The surface we are looking at belongs to a phosphoesterase from Campylobacterota. It is made mostly of strands and loops, with a patch of isoleucine and proline side chains and several charged residues nearby. Our binder was a nanobody of 118 residues that covered this patch. Every structure and binding effect I describe was a computational prediction rather than a measurement.

The target sequence: MNIGVISDTHDRVDFTREAVEKLKSFDIEILIHAGDIGEKVCRYLDGLDIPVIAVFGNTDSAHLLECCSRVNLQKQPYYFTIKNTTFKLMHQPYYLTPDTDIVIYGHLHKFECQKAKALFLNPGEVCAREKPRIESALLELESKNVTYIYKDLENDTWMEERVCA

The starting nanobody: QVQLQESGGGLVQAGGSLRLSCAASAAIFRTHNLGWYRQAPGKERAAAAAAKLDGVLLAADSVKGRFTISRDNAKNTVYLQMNSLKPEDTAVYYCAAWTTTSPFELYWGQGTQVTVSS

The two are predicted to dock like this:
């Protein structure tokens, strides 16, 4: 089972569409969003044909619940299970305890992946604010393999890097 | 505990049609989005179509114009009408149900085989 993981889209619908389309080329079954979504991006996600699980980021308002009612949008931290794998999803890294199999966070605009007692993953930023990259992660659920998938906006090229191996 | 029951799969010649059915429990049908995924030999399971709770109907680009999803609220059933079938549509087709509320839930049926021969 392949899962797409993104964060910090900050209303960049153009970059978010590129990231989601790239992730869908790997046959993702679920999309996870670690917050700072934006209203226009939330409306885009609302139209996807797969489940979307998301948390509010620090820049998101409660108005998003009216914009994208088809997204599973919750307050951080959000605990859920896919098959037999437990997840904790947050935006701000205030809850980074290894109390689930996989811990996903955003906010820092920095791709981070560490395997310890849990898999800790920040998928980076889609909005390309801190660096000229549209960043995302591909998570293989059973193996917990993570692939860093990003578009280098200076070269207009997609790159893939197996990480956390 | 079976929550979703697929039917209507089988062997069909290229250019033919099939209609898949997914019967859901009343509880699932009222509270979940419903959709169809498919898994071709040696591939990952991928979305094919979705019927959202609010009546929005979606199809994947690979099947748009050939596959049509519909809901029958009286029968708690979703249908996938598959027309102009191609050998590449050969797959196990899974009905899926998922929530937009907490807790997140995702269920698959057992699948139904569709085989398209040339």
């Amino acid at each position: 089972m392949n899962i797409g993981v993104i964060s910090d889209t900050h209303d960049r619908v153009d970059f978010t569409r590129e990231a989601v389309e790239k992730l869908k080329s790997f046959d993702i079954e679920i999309l996870i969003h670690a917050g700072d979504i934006g209203e226009k991006v939330c409306r885009y996600l609302d139209g996807l044909d797969i489940p979307v699980i998301a948390v509010f980021g620090n820049t998101d308002s409660a108005h998003l619940l009216e914009c994208c009612s088809r997204v599973n949008l919750q307050k951080q931290p959000y605990y859920f299970t896919i098959k037999n794998t437990t997840f904790k999803l947050m935006h701000q890294p205030y809850y980074l305890t290894p109390d689930t199999d996989i811990v996903i966070y955003g906010h820092l605009h920095k791709f981070e992946c560490q395997k310890a007692k849990a898999l800790f993953l920040n998928p980076g930023e889609v909005c390309a604010r801190e660096k000229p990259r549209i960043e995302s992660a591909l998570l293989e659920l059973e193996s917990k393999n993570v692939t860093y998938i990003y578009k280098d906006l200076e070269n207009d090229t997609w790159m893939e890097e197996r990480v956390c191996a | 505990q079976v929550q979703l029951q697929e039917s209507g799969g089988g062997l069909v010649q290229a250019g033919g049609s099939l209609r898949l059915s997914c019967a859901a429990s009343a509880a699932i049908f009222r509270t979940h989005n419903l959709g169809w995924y498919r898994q071709a030999p040696g591939k990952e399971r991928a979305a094919a179509a979705a019927a959202k709770l609010d009546g929005v109907l979606l199809a994947a680009d690979s099947v748009k114009g050939r596959f049509t999803i519909s809901r029958d609220n009286a029968k708690n059933t979703v249908y996938l009408q598959m027309n102009s079938l191609k050998p590449e549509d050969t797959a196990v087709y899974y009905c899926a149900a998922w929530t937009t509320t907490s807790p997140f839930e995702l269920y698959w049926g057992q699948g139904t085989q569709v085989t398209v021969s040339s």

I number residues sequentially along each chain, not by an antibody scheme. Each variant was made from, and compared with, the best design so far, which I call the template.

## Variant 1: W98A

W98A sharply reduced predicted engagement of the target. In the binder's CDR3, Trp98 had rested against target Ile50 and Pro51, and with alanine there was no reliable bound pose. A lone methyl group presumably left that nonpolar surface uncovered. We kept tryptophan.

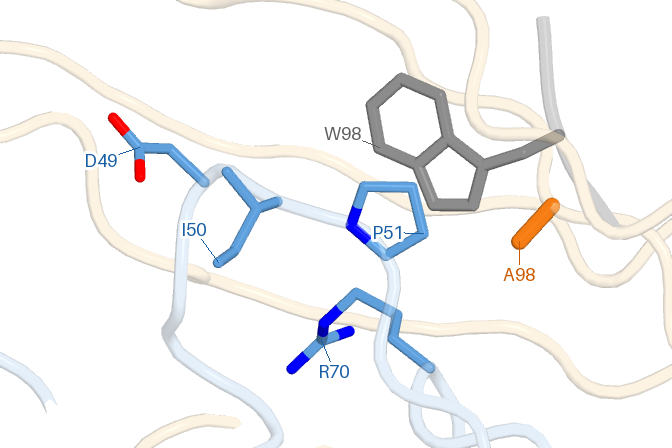
W98A, with the old side chain gray, the new one orange, and target Asp49, Ile50, Pro51 and Arg70 blue. Throughout, dashed lines are the polar contacts of just the one model drawn; the text follows the consensus of the predictions, so the two can differ.

## Variant 2: P103L

Against the template, P103L lost heavily on predicted binding. Pro103 of CDR3 had only grazed target Asn72 and Tyr78, yet with leucine the binder's placement became uncertain. Those contacts hardly explain the loss, so the rigid proline may have been shaping the loop. It stayed.

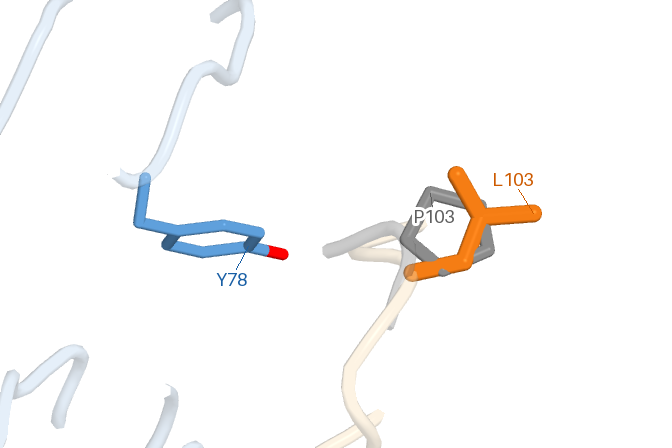
P103L laid onto the template's pose, beside target Tyr78.

## Variant 3: T101S

Think of T101S as an upgrade to predicted binding. This CDR3 residue made a backbone hydrogen bond to target Asn72 both before and after, so the contacts offer no explanation. Perhaps shedding threonine's methyl branch let the loop settle more easily. This variant became the template.

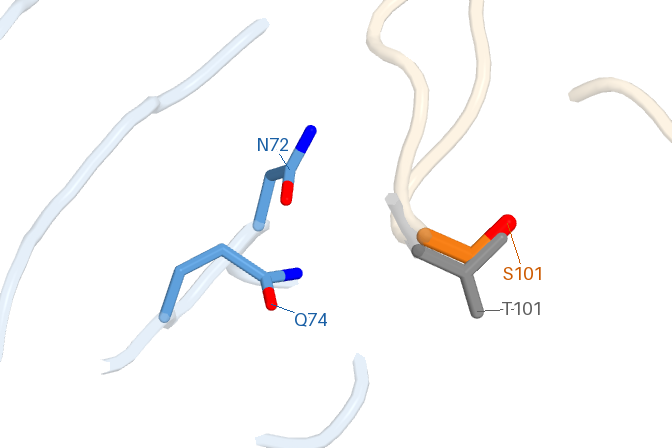
T101S beside target Asn72 and Gln74.

## Variant 4: D54E

The modelled binding of D54E was judged far worse than the template's. Asp54 in CDR2 had lain against target Arg70 and formed a salt bridge with it, whereas glutamate gave no convincing complex. The charge was the same, which suggests that the extra methylene spoiled the geometry. We kept aspartate.

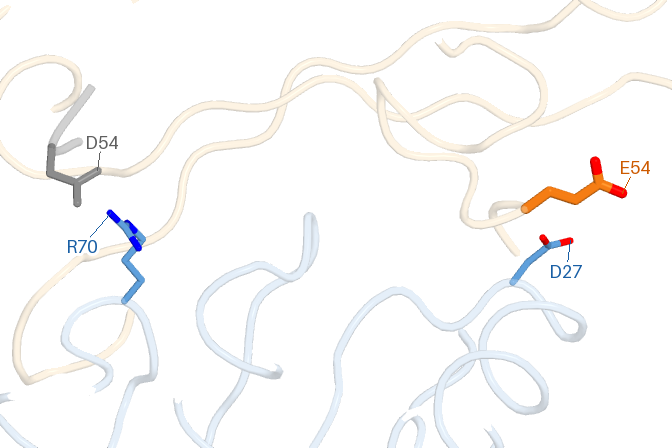
D54E laid onto the template's pose, with target Asp27 and Arg70.

## Variant 5: F104M

The computed effect of F104M on binding was strongly unfavorable. Phe104 in CDR3 had nestled among target Ile30, Pro51 and Ile53, with its backbone hydrogen-bonded to target Tyr78. Methionine left the pose unresolved. It is hydrophobic too, but a flexible chain probably could not stand in for a flat ring, and the change was dropped.

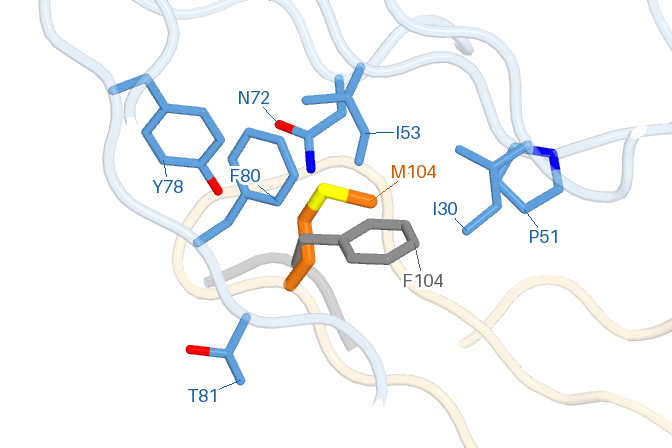
F104M laid onto the template's pose, near target Ile30, Pro51, Ile53 and Tyr78.

## Variant 6: L58K

With L58K, predicted affinity went a long way down. Leu58 of CDR2 had leaned on target Asp49. You might expect lysine to pair with that acid, but no dependable pose emerged. The fit of leucine seems to have mattered more than an opposite charge, and the template kept it.

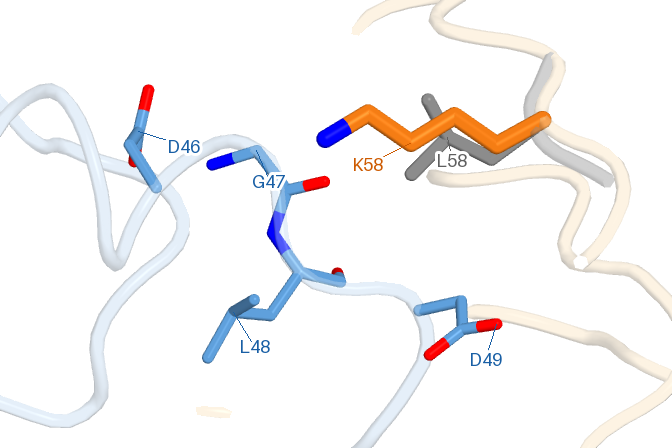
L58K laid onto the template's pose, beside target Asp46 through Asp49.

## Variant 7: S101R

S101R reduced modelled target engagement relative to the template. The backbone hydrogen bond from CDR3 Ser101 to target Asn72 disappeared, and arginine merely brushed Asn72 and Gln74. The long side chain may have been awkward to accommodate while offering little in return. Serine stayed.

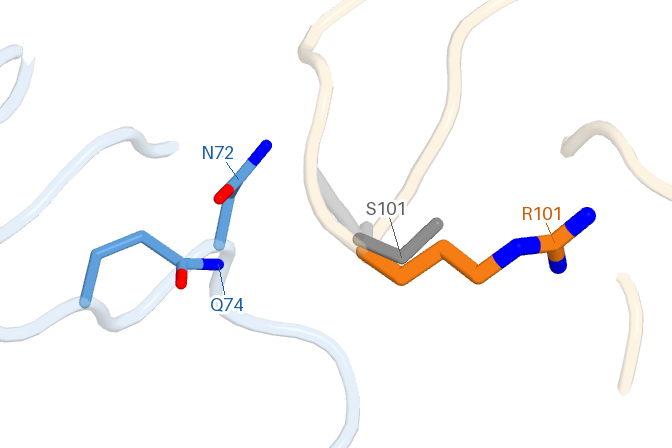
S101R beside target Asn72 and Gln74.

## Variant 8: L58Y

Against the template, L58Y lost by a wide margin on expected binding. Where CDR2 leucine had touched target Asp49, tyrosine left the binder without a trustworthy placement. Taken with lysine, this suggests a spot suited to a compact nonpolar side chain, so we held on to leucine.

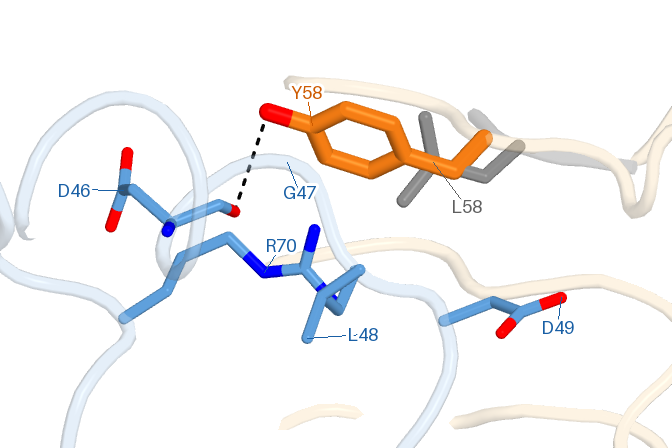
L58Y with target Asp46 through Asp49, and Arg70.

## Variant 9: F104L

Think of F104L as a major downgrade to predicted binding. The CDR3 ring had met target Ile30, Pro51 and Ile53, and leucine supported no clear pose. Being nonpolar again appeared insufficient, perhaps because the smaller side chain could not span all three. Phenylalanine remained.

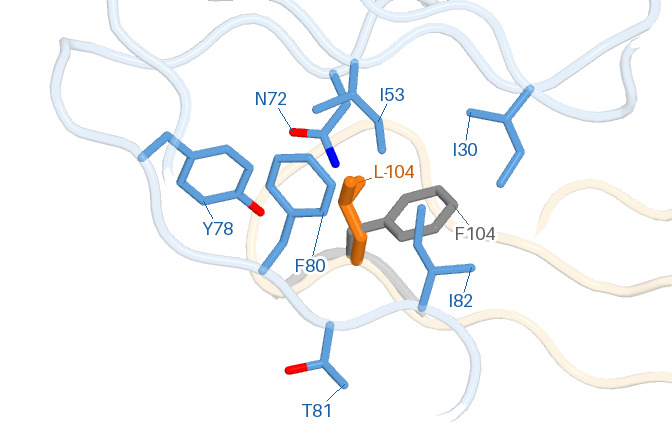
F104L laid onto the template's pose, near target Ile30, Ile53, Phe80 and Ile82.

## Variant 10: F104R

F104R was compared with the template, and its computed binding was judged much worse. The hydrophobic contacts of CDR3 Phe104 gave way to an uncertain complex. Arginine lacks the phenyl ring, and burying its charge among the target's isoleucines would likely be costly as well. It was not carried forward.

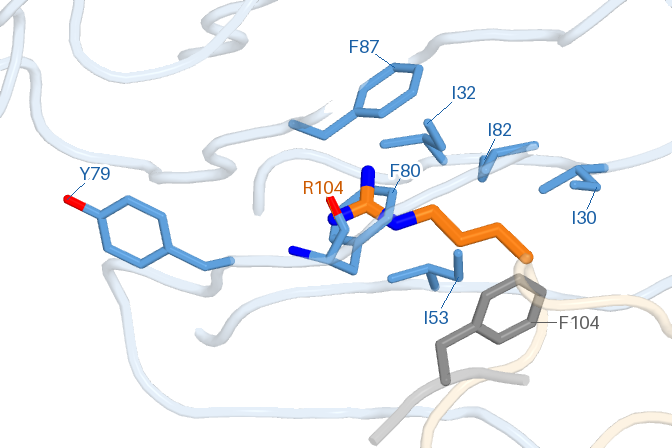
F104R laid onto the template's pose, near target Ile30, Ile53, Phe80 and Ile82.

## Variant 11: W98Y

The predicted effect of W98Y on binding was very unfavorable. In this template, CDR3 Trp98 lay against target Pro51, and tyrosine yielded no credible pose. A single ring with a hydroxyl apparently could not replace the broad indole, so tryptophan stayed.

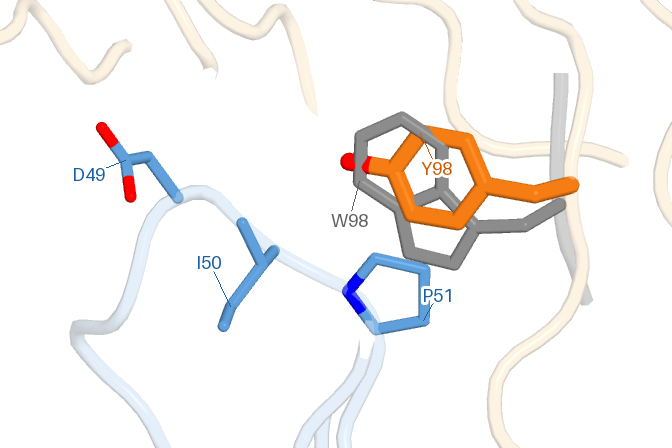
W98Y laid onto the template's pose, beside target Asp49, Ile50 and Pro51.

## Variant 12: T100D

With T100D, expected affinity fell steeply. Thr100 in CDR3 had sat against target Arg70, and aspartate left the binding mode in doubt despite its complementary charge. That arginine was already paired with binder Asp54, so a second carboxylate may have given up water for little reward. The template was unchanged.

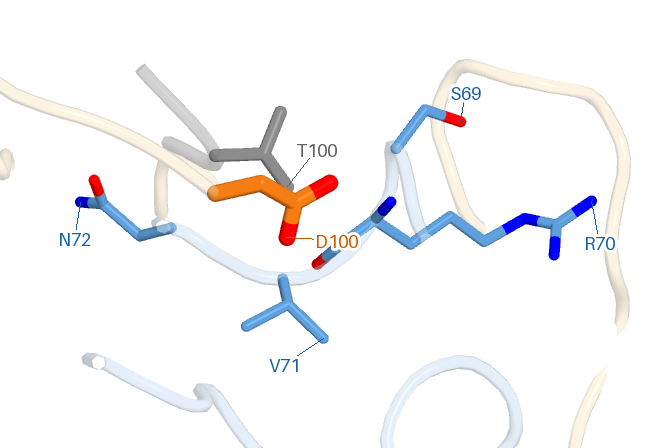
T100D laid onto the template's pose, beside target Ser69 through Asn72.

## Variant 13: W98F

W98F greatly reduced predicted engagement. Tryptophan had contacted target Pro51, while phenylalanine produced no well-defined complex. Alanine, tyrosine and phenylalanine had now all fared badly at this CDR3 position, which points to the size and shape of the indole rather than aromaticity alone. We retained Trp98.

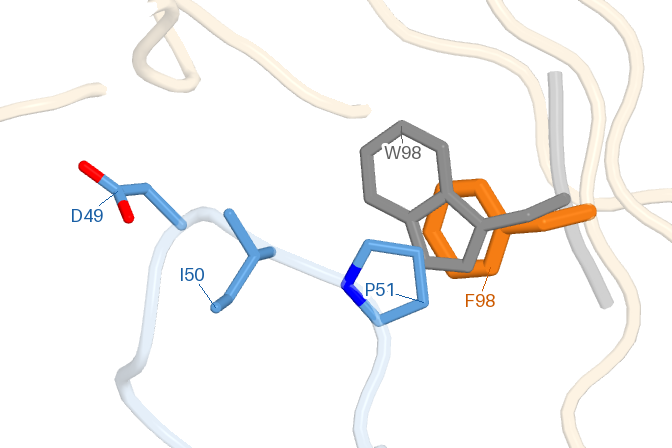
W98F beside target Asp49, Ile50 and Pro51.

## Variant 14: T100N

Against the template, T100N won on predicted binding. Asparagine rested on target Arg70 just as threonine had, so no new contact accounts for the gain. But compare it with aspartate, which has nearly the same shape: this CDR3 position seemed to welcome a neutral amide and reject a negative charge. Asn100 joined Ser101 in the template.

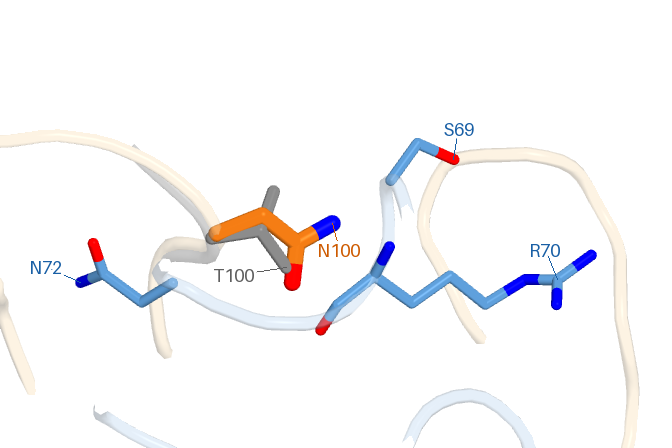
T100N beside target Ser69, Arg70 and Asn72.

## Variant 15: S101R

Think of S101R, now next to binder Asn100, as a downgrade to modelled binding. This time the backbone hydrogen bond to target Asn72 survived, so losing it cannot explain both arginine results. A preference for a small side chain would fit serine beating both threonine and arginine. We kept serine.

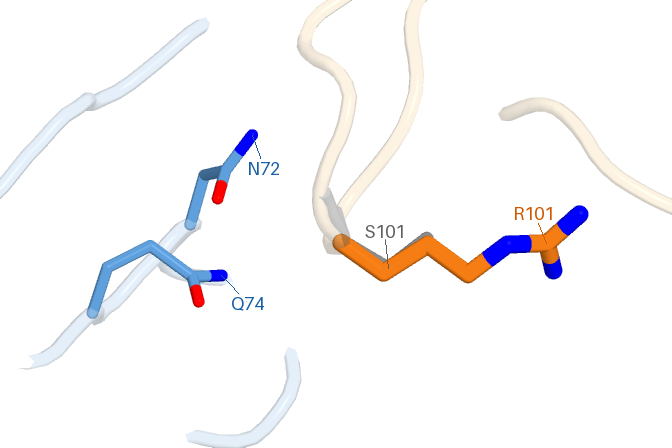
S101R with target Asn72 and Gln74.

## Variant 16: N33D

The predicted binding of N33D was judged better than the template's. Neither asparagine nor aspartate at this CDR1 position made a lasting contact with the target. Elsewhere, a close approach of like charges between binder Glu44 and target Glu29 went away. That may have eased repulsion, though any link to the change was indirect. Asp33 entered the template.

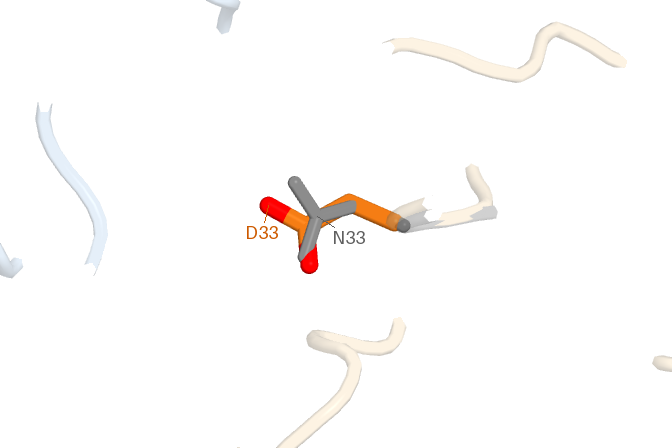
N33D, with no target residue close enough to be drawn.

## Variant 17: D54E

On the updated template, the computed effect of D54E on binding was strongly unfavorable. The CDR2 salt bridge to target Arg70 was lost, and glutamate scarcely touched that residue. Binder Lys52 gained a hydrogen bond to the backbone of target Asp46, which evidently did not compensate. In both backgrounds, then, the shorter acid seemed to fit better, and it stayed.

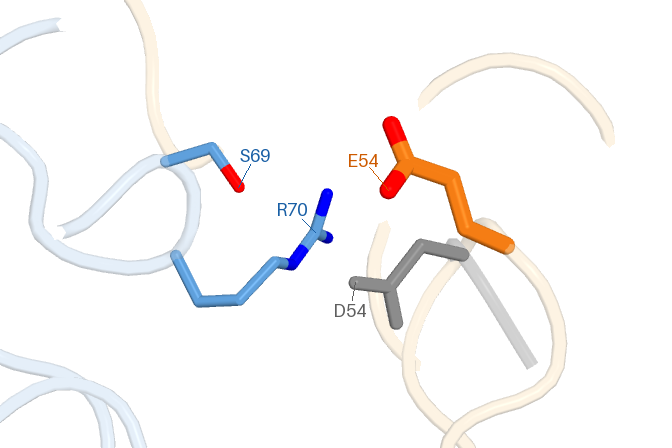
D54E beside target Ser69 and Arg70.

## What this target wants

The best design carried N33D+T100N+S101, where serine came from the T101S change. Its predicted binding was far better than that of the starting nanobody, and its interface was modelled with confidence.

Its sequence: QVQLQESGGGLVQAGGSLRLSCAASAAIFRTHDLGWYRQAPGKERAAAAAAKLDGVLLAADSVKGRFTISRDNAKNTVYLQMNSLKPEDTAVYYCAAWTNSSPFELYWGQGTQVTVSS

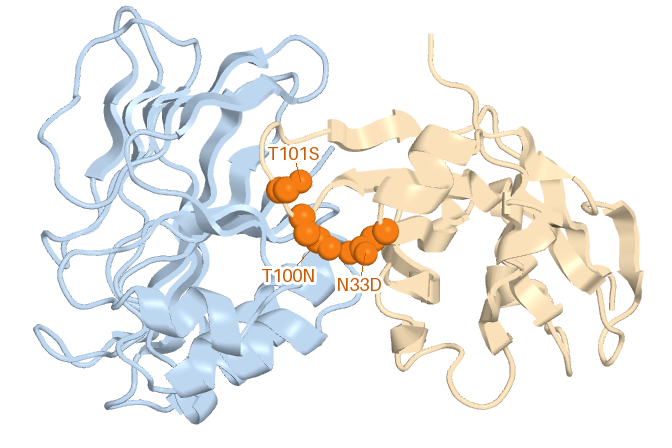
The whole final complex, with the target pale blue, the binder pale orange and the side chains that differ from the start as orange spheres.

The predictions favored two large aromatic residues in CDR3: Trp98 over target Ile50 and Pro51, and Phe104 among target Ile30, Pro51, Ile53 and Ile82. In CDR2 they favored the short acid Asp54 paired with target Arg70, and the compact Leu58 against target Asp49. The framework also took part, with Tyr37 and Arg45 engaging target Glu29, although neither was varied.

The gains came from modest changes elsewhere in the binder: a neutral amide at 100, a small serine at 101, and an aspartate at 33 that had no steady contact with the target. The predictions argued against shrinking the aromatics, lengthening Asp54, trading Pro103 for leucine or putting longer side chains at 58 and 101. They also warned against adding a charge simply because the target has an opposite one nearby.